The target is a bacterial polymer-forming cytoskeletal protein.

Target sequence: MSDVIVIDGDMTTFKPSFGAATVVVRPGRITASGKARVLGKLACVVGDETSVSVAGCMYSAGPYSIPGTGTLSIASLAANQQAGTCQTGSKKLLLKGGSFTARFTVSVPAMQPPPGPGSPIPDPTPTYSGSGSFVATDATVKAG

Starting minibinder: DPRYRLVRAERGRLPGRRRYRLWILERNGTVVVPAQITDPDGTVDYRLLTVPAARFTEDLARALIQQ

All structures and binding effects described here are computed predictions, not measurements.

## Trial 1: Q36E/L48M

The Q36E/L48M variant, modelled with the target, is seemingly a stronger binder than the starting design. On binder strand 4, L48 lies against target G68, whereas M48 reaches target I66 and M111, nonpolar partners that plausibly suit a flexible methionine. Position 36, on strand 3, only grazes target P113 before and after.

Nearby, binder P34 gains target M111 and P120, binder Y46 trades target P67 for P113, and binder W23 loses target I66. Neither replacement can be credited alone, and both enter the running best.

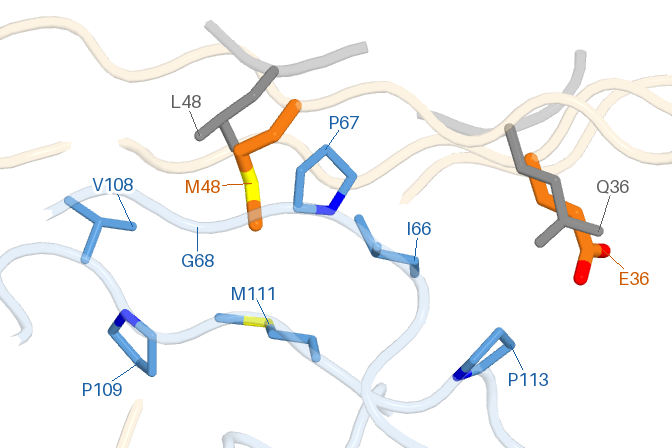
Q36E/L48M near target I66, M111 and P113, with old side chains gray, new ones orange and target residues blue. These views use one predicted model apiece and draw its polar contacts as dashes; only those that persist from model to model count as bonds in the text.

## Trial 2: P2N/M48R

Relative to the running best, P2N/M48R is predicted to strongly disfavor complex formation. The binder docks differently: R48 meets target P124 and P126, hydrogen-bonding to the former's backbone, and loop position 2, previously without a steady partner, makes a backbone hydrogen bond to target Y64. A charged side chain may be a poor match for methionine's place against target I66 and M111.

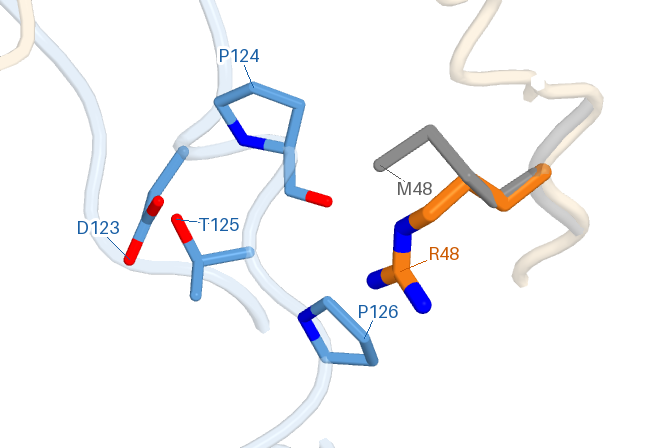
M48R near target P124 and P126, with the old binder laid onto the new pose.

## Trial 3: L6F/L25I

If the binder undergoes L6F/L25I, its complex is expected to form less readily. On strand 1, L6 only brushes target S119, while F6 rests on target P114 and P120 in an altered pose. Position 25, on strand 2, keeps target M111. Aromatic rings often pair well with prolines, but new contacts need not improve the whole interface.

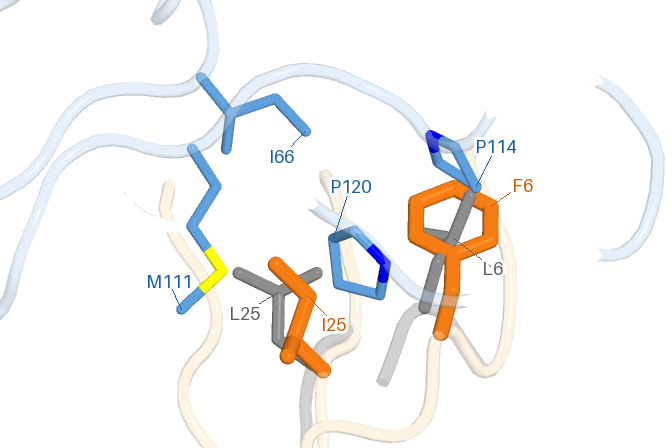
L6F/L25I near target M111, P114 and P120, with the old binder laid onto the new pose.

## Trial 4: Y46D/R47L

The modelled Y46D/R47L variant appears to be a much weaker binder. On strand 4, Y46 covers target S65, I66 and P113, while R47 skims target I66 and P67. The variant cannot be placed reliably, perhaps because a small, charged aspartate cannot stand in for a broad ring on this largely nonpolar patch.

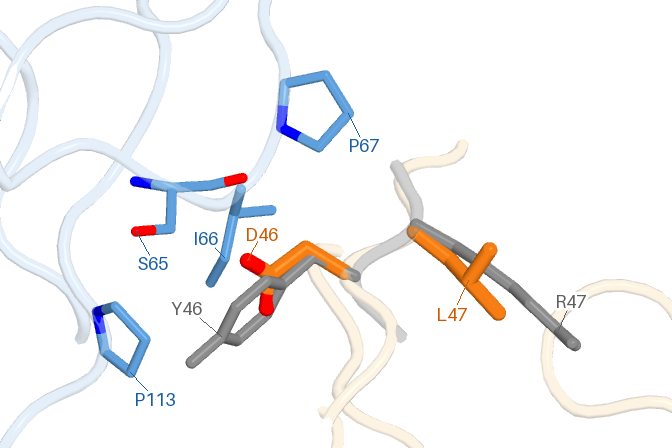
Y46D/R47L overlaid on the earlier pose, beside target S65, I66, P67 and P113.

## Trial 5: A35L/E36K/Y46W

Compared with the running best, A35L/E36K/Y46W is computed to strongly disfavor binding. On strand 3, A35 and E36 lightly touch target I66 and P113 respectively, both also partners of binder Y46. No dependable pose emerges afterward. The larger leucine and tryptophan may crowd this patch, though the charge reversal could also matter.

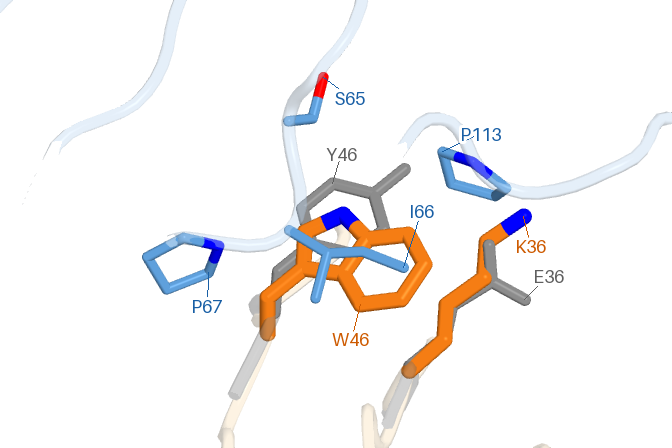
E36K/Y46W overlaid on the earlier pose, near target S65, I66 and P113.

## Trial 6: P2N/L6F

With P2N/L6F, the complex is predicted to form less readily. Binder position 2 has no steady partner either way, and F6 presses on target S119, which leucine only brushes. Target P120 shifts from binder P34 to binder L25. Phenylalanine has now accompanied two setbacks, suggesting that its bulk disturbs the neighboring packing.

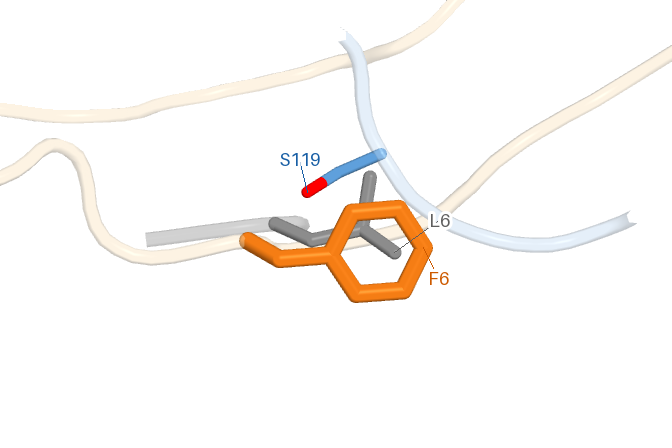
L6F beside target S119.

## Trial 7: T50A/Q66A

The T50A/Q66A variant is modelled as a stronger binder. Position 50, on strand 4, sits against target V108 as either residue, and binder position 66, in the helix, has no lasting target contact. A small nonpolar alanine may suit the valine, but the contacts do not explain the gain. Both replacements are carried forward.

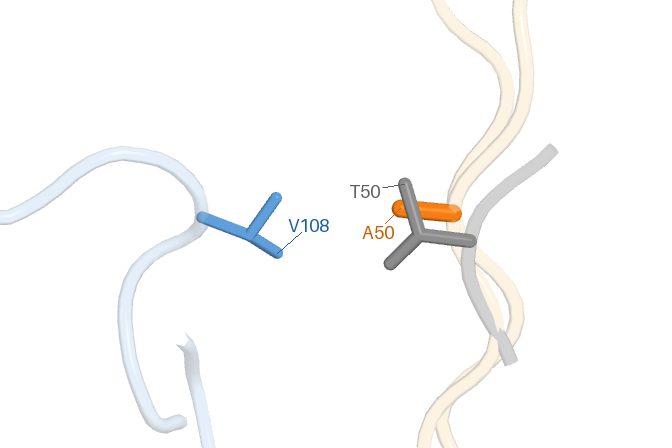
T50A beside target V108.

## Trial 8: P2F/W23N

Relative to the running best, P2F/W23N is expected to greatly hinder complex formation. On strand 2, W23 lies against target P114 and P120 and hydrogen-bonds to the backbone of G118. The variant binds in another pose, with N23 at target T69 and V108, and F2 at target V24, M58, Y59 and S60. Asparagine can donate a hydrogen bond, but lacks the flat ring that probably holds the prolines.

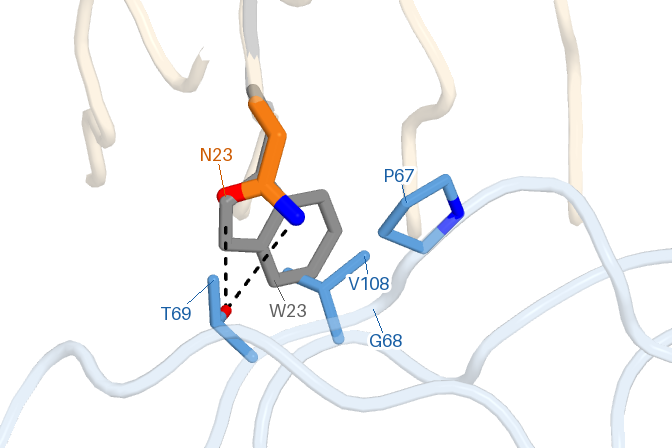
W23N near target T69 and V108, with the old binder laid onto the new pose.

## Trial 9: L25F/M48K/R55T

If the binder takes on L25F/M48K/R55T, its complex is predicted to form far less readily. Beforehand, binder L25 touches target M111, binder M48 touches target I66, V108 and M111, and loop residue R55 has no steady partner. Afterward, the pose is uncertain. As with arginine, a charge at 48 is a plausible cause, though F25 could also crowd the site.

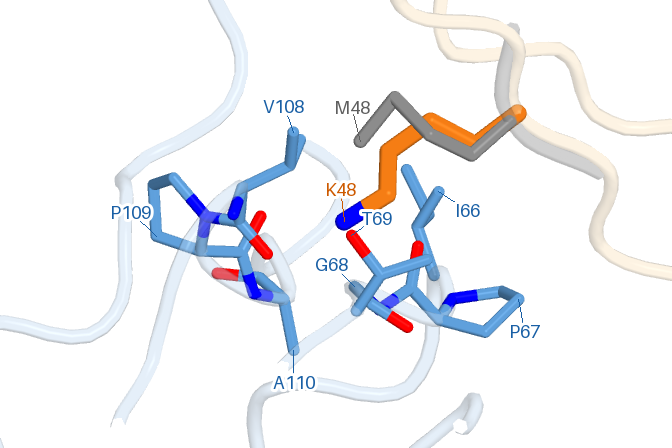
M48K overlaid on the earlier pose, near target I66 and V108.

## Trial 10: Y4K/Y46H

The Y4K/Y46H variant, modelled with the target, is seemingly a much weaker binder. Binder Y4, in a loop, rests on target P109 and M111, so both replacements alter rings that cover nonpolar surface. Lysine and the smaller, more polar histidine probably cover it poorly, and no convincing arrangement is found.

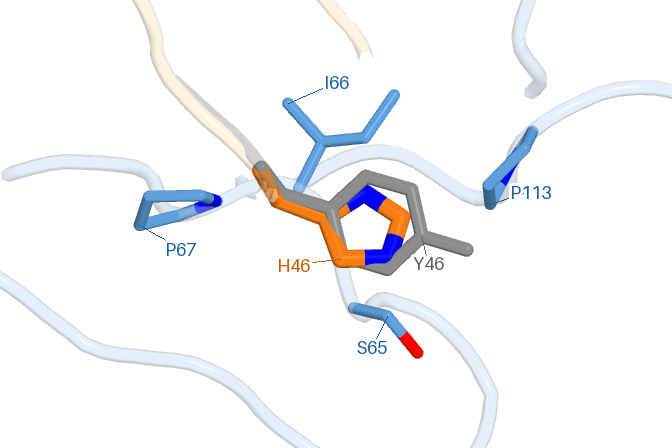
Y46H overlaid on the earlier pose, beside target S65, I66 and P113.

## Trial 11: P2K/Y46L

Against the running best, P2K/Y46L is computed to sharply disfavor association. Binder position 2 stays peripheral, grazing target P122 and now P124. L46 retains target S65 and I66 but loses P113. This suggests that being hydrophobic is not enough at 46, and that tyrosine's reach and shape matter.

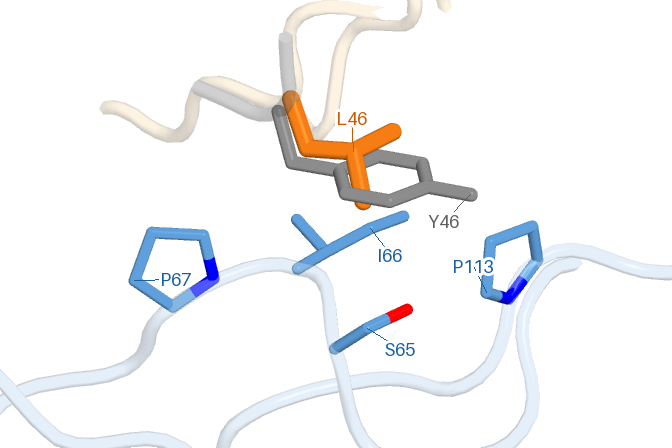
Y46L beside target S65, I66, P67 and P113.

## Trial 12: E36K/Y46R

After E36K/Y46R, the complex is expected to form much less readily. Binder E36 and Y46 both border target P113, and with two positive charges in their place, the binder has no reliable pose. Arginine offers length, but presumably cannot reproduce tyrosine's aromatic packing.

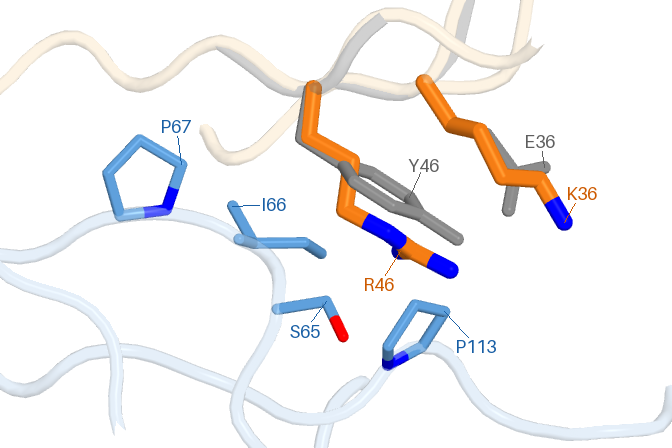
E36K/Y46R overlaid on the earlier pose, near target I66 and P113.

## Trial 13: P34A/M48L

The modelled P34A/M48L variant appears to be a weaker binder. On strand 3, P34 contacts target I66, M111 and P120, whereas A34 keeps only I66. L48 holds target I66 and V108 but also lets go of M111. Thinner packing around that target methionine is a likely explanation.

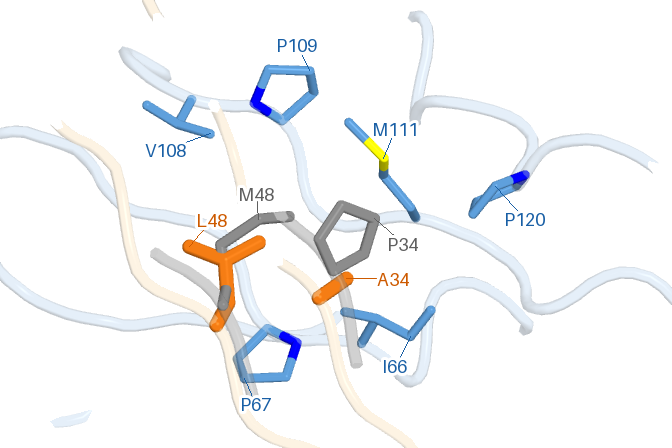
P34A/M48L among target I66, V108, M111 and P120.

## Trial 14: Y4N/L6Q/E36K

Relative to the running best, Y4N/L6Q/E36K is predicted to heavily disfavor complex formation. Binder L6 and E36 have only glancing contacts, while Y4 lies on target P109 and M111. The variant's placement is unresolved. Losing the ring is a reasonable suspect, but E36K also recurs in large setbacks, and their effects cannot be separated.

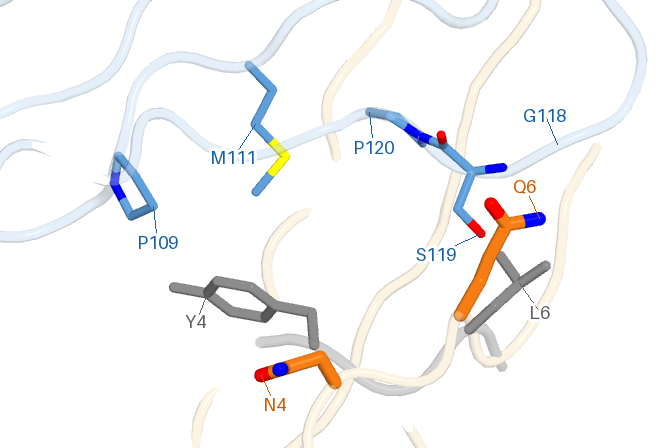
Y4N/L6Q overlaid on the earlier pose, near target P109, M111 and S119.

## Trial 15: L6F/R21Y/E36D

If the binder undergoes L6F/R21Y/E36D, its complex is computed to form far less readily. On strand 2, R21 hydrogen-bonds to the backbone of target P114 and G116, a bridge that tyrosine's single hydroxyl is unlikely to match. With no trustworthy pose to inspect, the bulkier F6 and shorter D36 remain possible contributors.

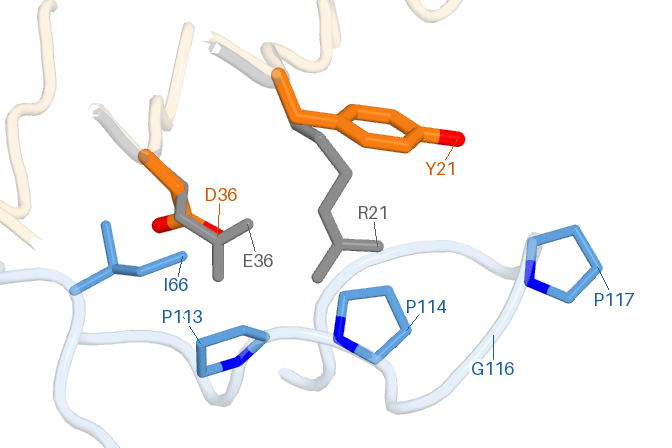
R21Y/E36D overlaid on the earlier pose, near target P113, P114 and G116.

## Trial 16: E36L/A50D

The E36L/A50D variant is modelled as a much weaker binder. Binder A50 sits against target V108, where burying an aspartate would probably be costly, and E36L removes a charge at the edge of target P113. The variant finds no clear pose, and either replacement could be responsible.

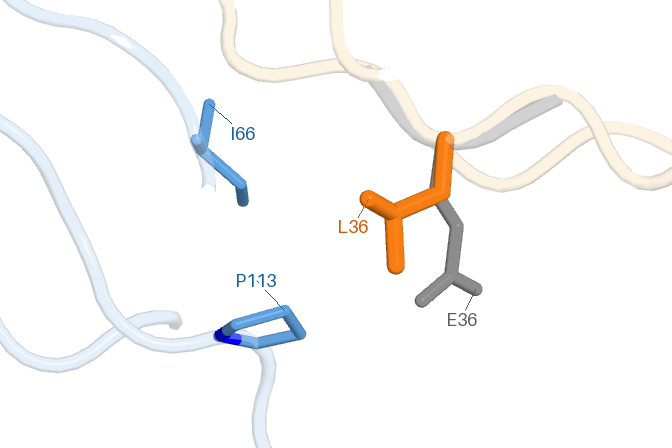
E36L overlaid on the earlier pose, near target I66 and P113.

## Trial 17: P2N/L6Q/G16D

Relative to the running best, P2N/L6Q/G16D is predicted to favor complex formation. Binder Q6 hydrogen-bonds to target S119, which leucine only brushes. N2 skims target P122, D123 and P124, while loop position 16 still has no steady partner. Pairing an amide with the serine is an appealing explanation, although no variant isolates it. All three replacements are kept.

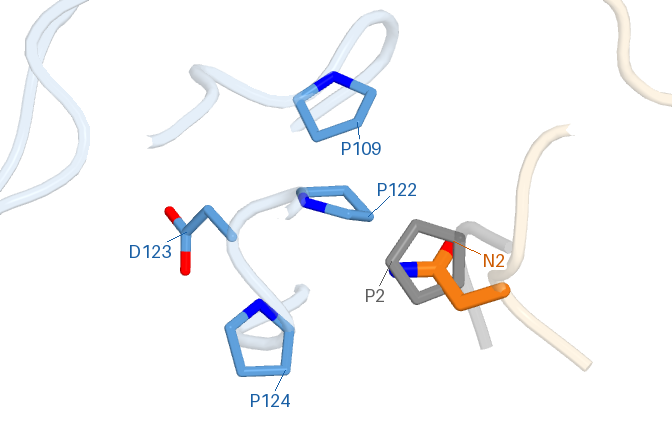
P2N near target P122, D123 and P124.

## The resulting design

The overall best carries P2N/L6Q/G16D/Q36E/L48M/T50A/Q66A. Its interface is modelled with confidence, and it is predicted to bind far better than the starting design.

Final sequence: DNRYRQVRAERGRLPDRRRYRLWILERNGTVVVPAEITDPDGTVDYRMLAVPAARFTEDLARALIAQ

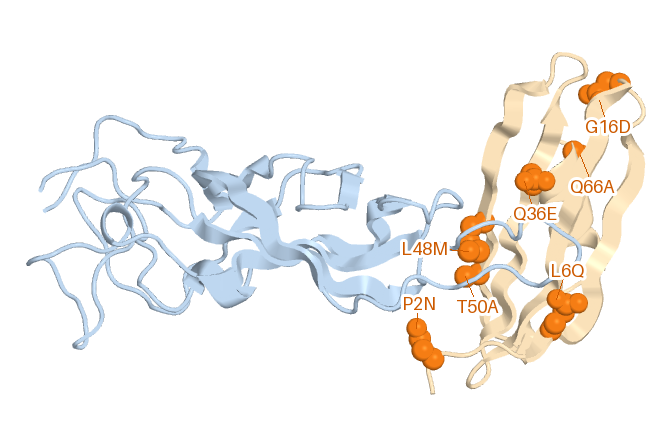
The final complex, with the target pale blue, the binder pale orange and side chains that differ from the start as orange spheres.

## What this target wants

The predictions favor a binder that covers the target's proline-rich loops with aromatic and nonpolar side chains. Binder Y4 lies on target P109, M111 and P122, W23 on target P114 and P120, and Y46 on target S65, I66 and P113. Binder L25, P34 and a flexible M48 gather around target M111, and a small A50 meets target V108.

The favored hydrogen bonds run from binder R21 and W23 to the backbone of the target's P114–G118 stretch, and from binder Q6 to target S119. Glutamate is accommodated at binder position 36.

Because replacements always come in groups, advice on single positions is an inference. The predictions argue against a charge at binder position 48 or 50, phenylalanine at 6, lysine at 36, trimming P34, and giving up Y4, R21 or W23. The most consistent warning concerns Y46: every variant that replaces it, even with another aromatic residue, is predicted to bind far worse.